Changes to a minibinder against a DUF1573 domain-containing protein

The target is a DUF1573 domain-containing protein from the Terrabacteria group.

Target sequence: MKETDLATLQHLASQYLIRHRSVLDVQSKLNESAARVSRALAHAVASCGCVQIRAERQRFPADVGLGDVRGFLSTHLYGELCERCREALEDEIGTTLFYLAAFCYITGLDLDAILRKERDRVSALGVYHLT

Starting binder: LEEALEELREAKDEYADDPQGFYNSYLAFFKAVDEAEGGDDFDYDDDDEEVNQLLVAANQVFSQFYLLYFA

Predicted structure:
Amino acid sequence: MKETDLATLQHLASQYLIRHRSVLDVQSKLNESAARVSRALAHAVASCGCVQIRAERQRFPADVGLGDVRGFLSTHLYGELCERCREALEDEIGTTLFYLAAFCYITGLDLDAILRKERDRVSALGVYHLT
Amino acid sequence: LEEALEELREAKDEYADDPQGFYNSYLAFFKAVDEAEGGDDFDYDDDDEEVNQLLVAANQVFSQFYLLYFA
């Protein structure tokens, strides 16, 4: 059976656990890695300047039809990440994925199976009407 | 860096109706982190637990602001 990229990452994460065998340590590192993703974004805005964030409140004009509410929502993000900031953000996100894989290994879960379940759940909600 | 974090905590109340003002204070905290670390881009071997915990604390303030803002 061909091993997926997530199954491979989880297998590699099991080798990391030689030095970090505690689920509490992995839990702490997972939490920290998410904060470092935020730092990478903040660096792109505050230190590099390749992107800007305009943190204004989302607002719908009263005359907008329900059919295109998405056209009026802002991501708050303007500009495009430069190569250096893109790589920094990718690296921190990759570290977060690594600690998720390590957490799955320690707890006896299967990260690739979790990904498929979440994909299926999101796909089902996409066709669901919230009326 | 702890003083910068405390300033961010105070900004939550100071900018309660100004999400851009709060976000600018949030950026100022991370800019102080960058300056204290000599502008490192990324260093996955940098395991400065004290700094990493300050990053976590800053994100908790961020979440508290936007929870109050949208509650």
């Amino acid at each position: 059976m061909k091993e997926t990229d997530l199954a491979t990452l989880q297998h590699l994460a099991s080798q990391y656990l030689i030095r970090h065998r505690s689920v509490l340590d992995v839990q702490s590192k997972l939490n920290e890695s998410a904060a470092r993703v935020s730092r990478a974004l903040a660096h792109a805005v505050a230190s590099c300047g390749c992107v800007q964030i305009r943190a204004e409140r989302q607002r719908f004009p009263a005359d907008v039809g329900l059919g295109d509410v998405r056209g009026f929502l802002s991501t708050h993000l303007y500009g495009e990440l430069c190569e250096r900031c893109r790589e920094a953000l990718e690296d921190e996100i990759g570290t977060t994925l690594f600690y998720l894989a390590a957490f799955c290994y320690i707890t006896g879960l299967d990260l690739d199976a979790i990904l498929r379940k979440e994909r299926d759940r999101v796909s089902a909600l996409g066709v669901y009407h919230l009326t | 860096l702890e003083e910068a974090l405390e300033e961010l905590r105070e900004a939550k109340d100071e900018y309660a109706d100004d999400p851009q003002g709060f976000y600018n204070s949030y950026l100022a905290f991370f800019k102080a982190v960058d300056e204290a670390e000599g502008g490192d881009d990324f260093d996955y071997d940098d395991d400065d637990e004290e700094v990493n915990q300050l990053l976590v604390a800053a994100n908790q303030v961020f979440s508290q602001f936007y929870l109050l803002y949208f509650a």

All structures and binding effects here are computed rather than measured, and may be mistaken.

Step 1. Our model estimates that L to M at position 1, with D to L at position 45, boosts binding. Binder residue 1 stays off the target. In the binder's loop, L45 grazes target R36 and R39, where D45 had no lasting contact. The neighboring D46 gains a backbone hydrogen bond to target R36, so the loop may sit better, though neither change is tested alone. This design becomes the parent, the basis for further changes and comparisons.

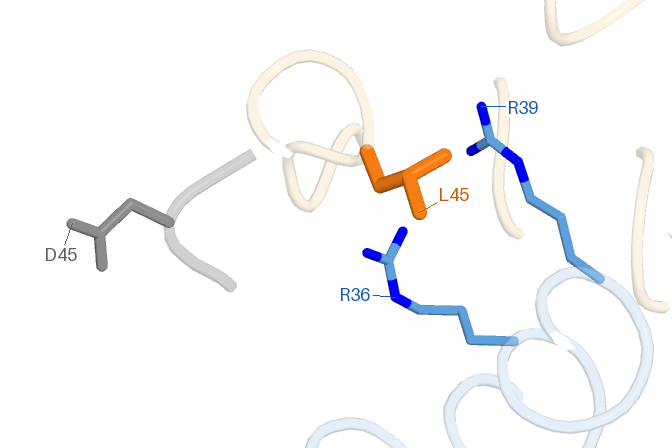
D to L at position 45 near target R36 and R39, with the old binder laid onto the new pose, the old side chain gray, the new one orange and target residues blue. Dashes in these pictures mark polar contacts in a single prediction; the text goes by what most predictions agree on, which may be fewer bonds.

Step 2. The variant with Q to W at position 20, D to A at 47, N to D at 52 and N to W at 59 is predicted to bind far less tightly than the parent. It cannot be placed reliably on the target. In the parent, Q20 hydrogen-bonds to the target backbone at A55, D47 pairs with target K29, N52 bonds to target E32 and R36, and N59 to target S38. Losing these polar anchors together is a plausible cause. The parent stays.

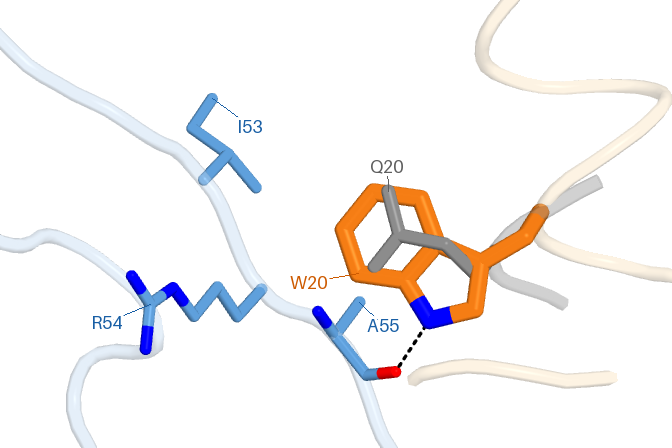
Q to W at position 20, with target I53, R54 and A55.

Step 3. With Q to F at position 20, F to L at 42, L to I at 45 and D to A at 47, the modelled association deteriorates sharply. F20 lies along target R54, A55 and E56, but its ring cannot make glutamine's hydrogen bond. The smaller L42 loses target C85 and A88, and A47 gives up the salt bridge to target K29. A new backbone bond from I45 to target R36 apparently does not compensate. The parent stays.

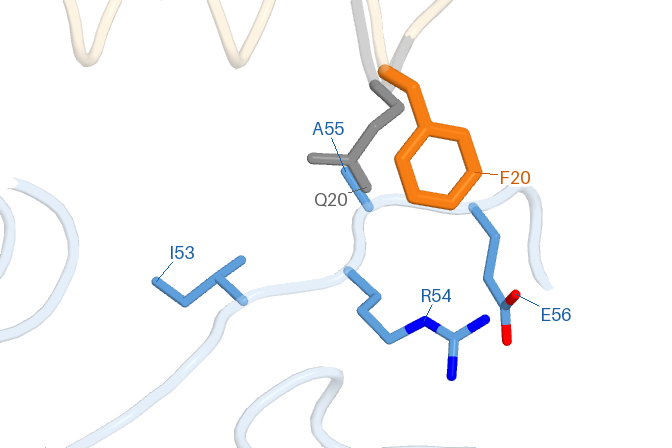
Q to F at position 20, with target I53, R54, A55 and E56.

Step 4. Under V to Q at position 33 and D to P at 47, predicted binding is severely impaired. Neither new residue holds a target contact. V33, in helix 2, only brushed target R39, so the lost bridge from D47 to target K29 seems the likelier cause. Proline may also distort the loop, where F42 loses target H43. Both changes are dropped.

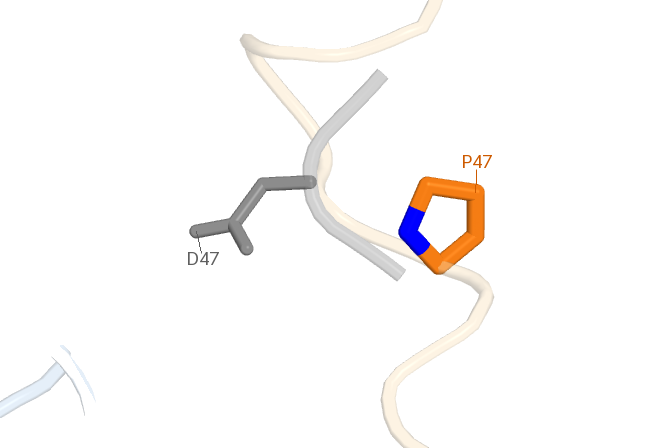
D to P at position 47, with the old binder laid onto the new pose and no target residue close enough to draw.

Step 5. Predicted binding with P to L at position 19 surpasses that of the parent. In helix 2, proline hardly reaches target A55, whereas leucine rests against it. The longer nonpolar side chain probably covers the alanine better. Elsewhere, binder Y44 gains target A40 and H43, while binder D34 loses its hydrogen bonds to target H43 and S47. This design is the new parent.

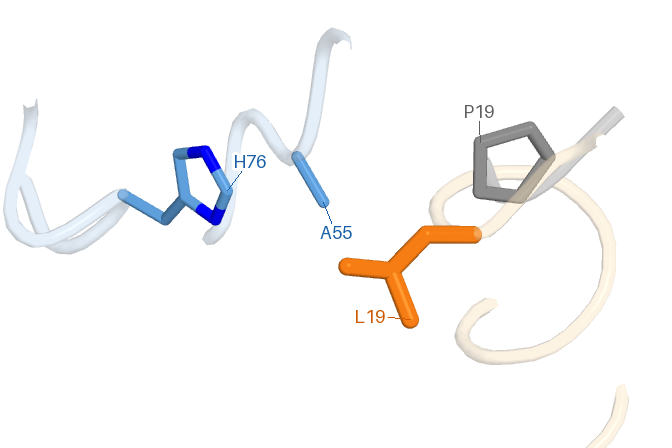
P to L at position 19, with target A55 and H76.

Step 6. Our model estimates that D to A at position 43, with Y to F at 44, leaves binding about unchanged. Loop residue 43 is clear of the target in either form. F44 keeps the ring's contacts with target R39, A40 and H43 and adds A88, though the backbone hydrogen bonds to R36 and R39 disappear. The parent stays.

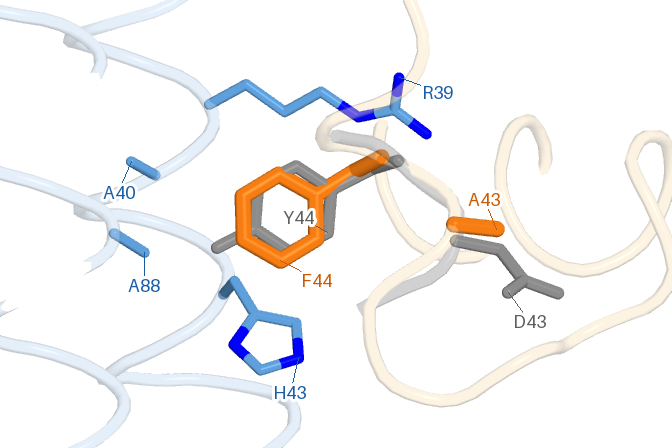
Y to F at position 44 and D to A at 43, with target R39, A40, H43 and A88.

Step 7. The variant with E to D at position 37 and D to E at 46 is expected to bind about as tightly as the parent. D37, in helix 2, loses the salt bridge to target R39, and E46 lacks the backbone bond that D46 made to target R36. Neither contact appears essential, and neither change is kept.

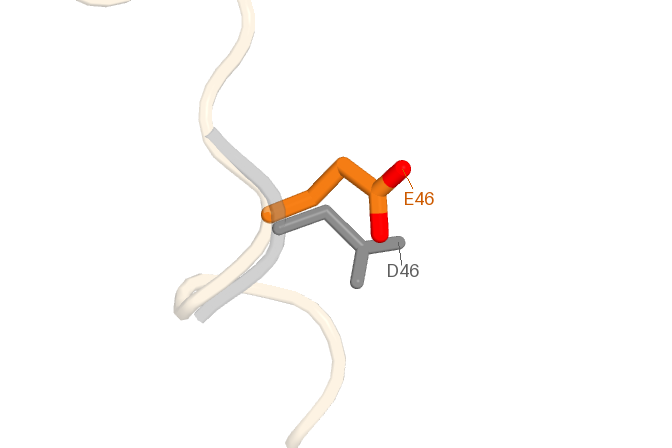
D to E at position 46, with no target residue close enough to draw.

Step 8. With Y to F at position 44 alone, the modelled association seems to hold. The ring again meets target R39, A40, H43 and A88, and this time the backbone bond to R36 survives. The tyrosine hydroxyl therefore looks dispensable. The parent keeps Y44.

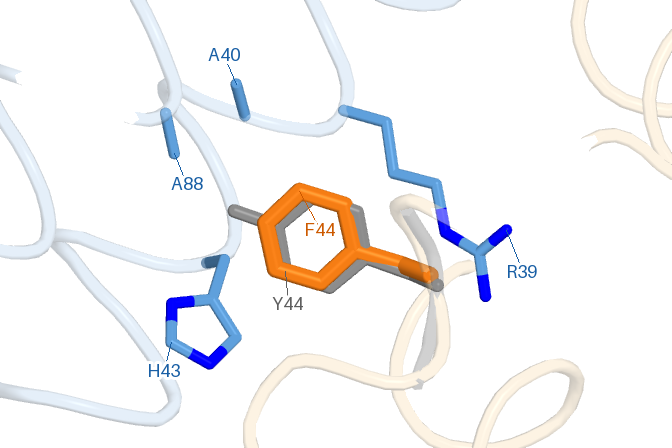
Y to F at position 44, with target R39, A40, H43 and A88.

Step 9. Under Y to Q at position 26 and F to Y at 42, computed binding is greatly impaired, and no dependable pose emerges. In the parent, Y26 only skims target S38, while F42 nestles among target H43, R84 and A88. An added hydroxyl might fit poorly there, or losing the ring at 26 might unsettle helix 2. The two effects cannot be separated, and the parent stays.

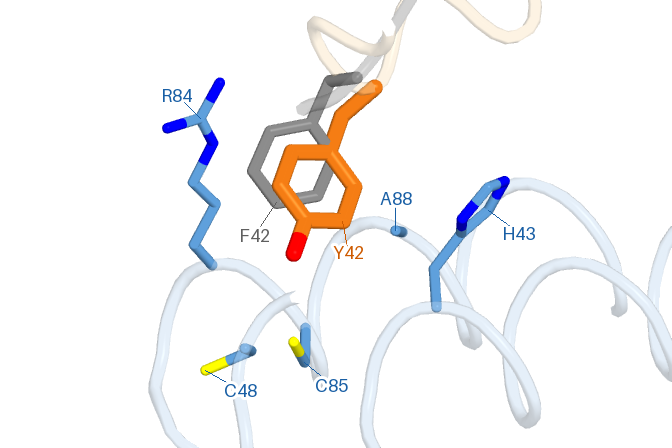
F to Y at position 42, with target H43, C48, R84, C85 and A88.

Step 10. Predicted binding with E to D at position 37 alone resembles that of the parent. Here the shorter acid does reach target R39 and keeps the salt bridge. Together with step 7, this suggests that the position is tolerant. The change is not adopted at this step.

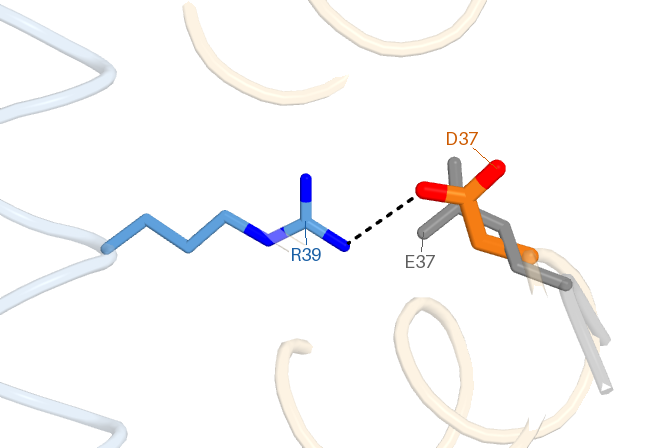
E to D at position 37, with target R39.

Step 11. Our model estimates that D to E at position 13, F to G at 42, D to H at 46 and L to I at 55 diminish binding. Binder residue 13 is away from the interface, and H46 keeps the backbone bond to target R36. Glycine gives up all the contacts of F42, a likely cost. In helix 3, I55 trades target R36 for A35 while staying against R39. The parent stays.

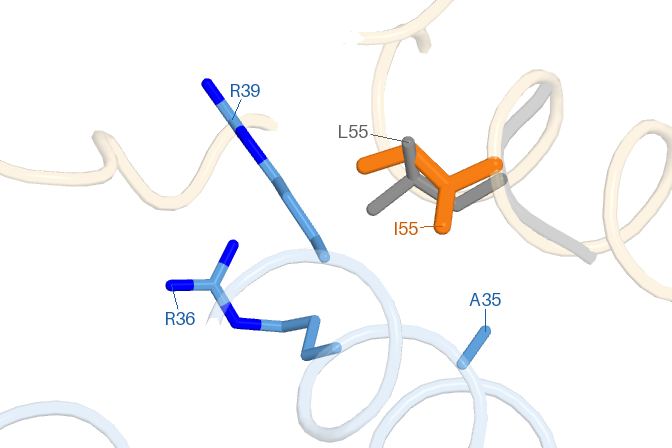
L to I at position 55, with target A35, R36 and R39.

Step 12. The variant with D to N at position 47, E to K at 49, V to L at 51 and V to P at 56 is predicted to bind much less tightly than the parent. Neutral N47 loses the bridge to target K29. K49 removes an acid from beside target E32 but finds no partner, and L51 remains peripheral. P56 exchanges target N31 and E32 for A35, and proline may well bend helix 3. None is carried forward.

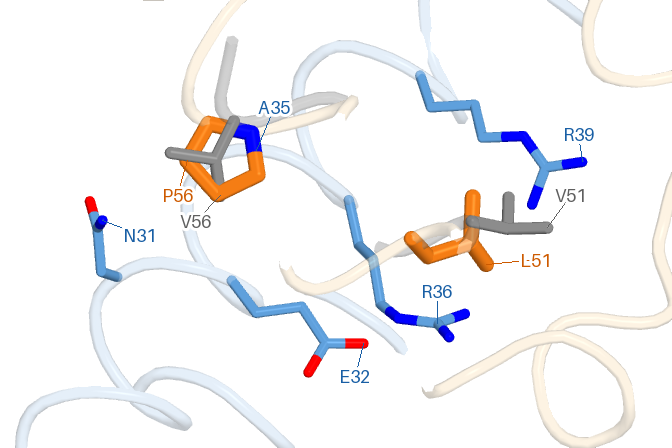
V to P at position 56 and V to L at 51, with target N31, E32, A35, R36 and R39.

Step 13. With L to I at position 55 and V to N at 56, the modelled association seems to deteriorate. I55 again moves from target R36 to A35. N56 hydrogen-bonds to the backbone of target N31, but valine's snug fit against N31 and E32 is gone. Binder N52 and Q53 also lose bonds to target R36 and E32 respectively, suggesting that helix 3 sits less well. The parent stays.

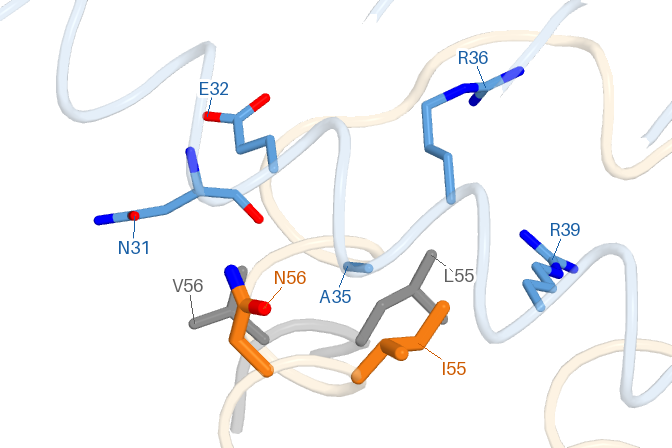
L to I at position 55 and V to N at 56, with target N31, E32, A35, R36 and R39.

Step 14. Under F to Y at position 30, A to K at 32, E to D at 37 and L to F at 55, predicted binding is improved. In helix 2, Y30 keeps target R39 and A42, extends to H43 and A46, and hydrogen-bonds to H43 and S47. Binder K32 makes no lasting contact, and D37 retains its bridge to target R39. F55 leaves target R36 but lies against R39, and an aromatic ring can suit arginine's flat charged group. No single change can be credited, and all four enter the new parent.

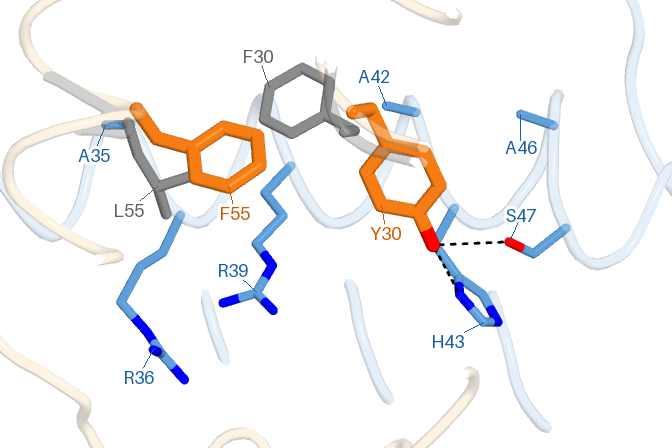
F to Y at position 30 and L to F at 55, with target A35, R36, R39, A42, H43, A46 and S47.

Step 15. Predicted binding with D to Q at position 17, L to G at 19, K to W at 31 and N to V at 59 trails far behind that of the parent. Q17 reduces a salt bridge with target R57 to a hydrogen bond. G19 nearly loses target A55, which fits the benefit of leucine in step 5. V59 still meets target A35 but cannot hydrogen-bond to S38. W31 adds target S47 to its contact with A46, apparently too little to offset these losses. The parent stays.

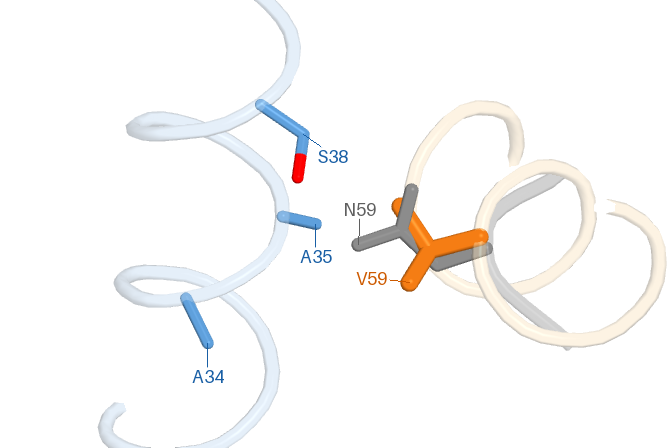
N to V at position 59, with target A34, A35 and S38.

Step 16. Our model estimates that Y to F at position 30 makes little difference to binding. The ring still covers target R39, A42, H43 and A46, without the hydrogen bonds to H43 and S47. The hydroxyl thus seems not to explain the gain in step 14. F55 is a candidate, but it is never tested alone. Y30 stays.

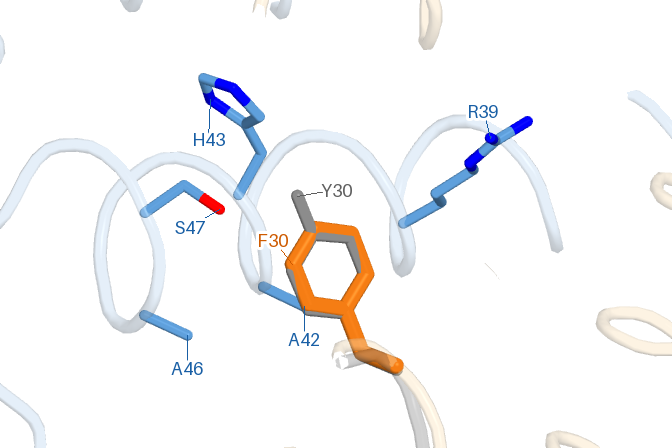
Y to F at position 30, with target R39, A42, H43, A46 and S47.

The best design overall comes from step 14. It carries M1, L19, Y30, K32, D37, L45 and F55, has a confidently modelled interface, and is predicted to bind far better than the starting binder.

Final binder: MEEALEELREAKDEYADDLQGFYNSYLAFYKKVDEADGGDDFDYLDDDEEVNQLFVAANQVFSQFYLLYFA

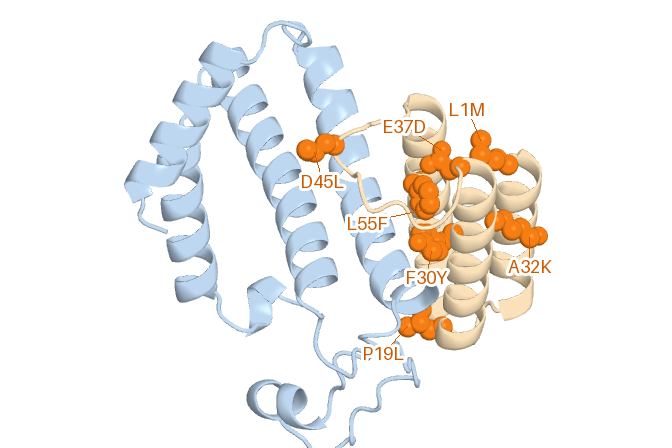
The final complex, with the target pale blue, the binder pale orange and side chains that differ from the start as orange spheres.

The predictions favor nonpolar side chains over the target's small residues: leucine at binder position 19 against target A55, L27 against target A42, V45 and A46, and either Y or F at 30. The loop appears to want phenylalanine at 42, among target H43, R84 and A88, and accepts either ring at 44. In helix 3, the favored design sets F55 against target R39 and V56 against target N31 and E32.

Around these, the predictions favor keeping the polar partners: binder D17 with target R57, Q20 with the target backbone at I53 and A55, D47 with target K29, N52 with target E32 and R36, and N59 with target S38. Either acid serves at 37. Every variant replacing D47 fares far worse in the model, though always alongside other changes. With the same caveat, the predictions argue against aromatic rings at 20, glycine at 19 or 42, isoleucine at 55, and proline or asparagine at 56.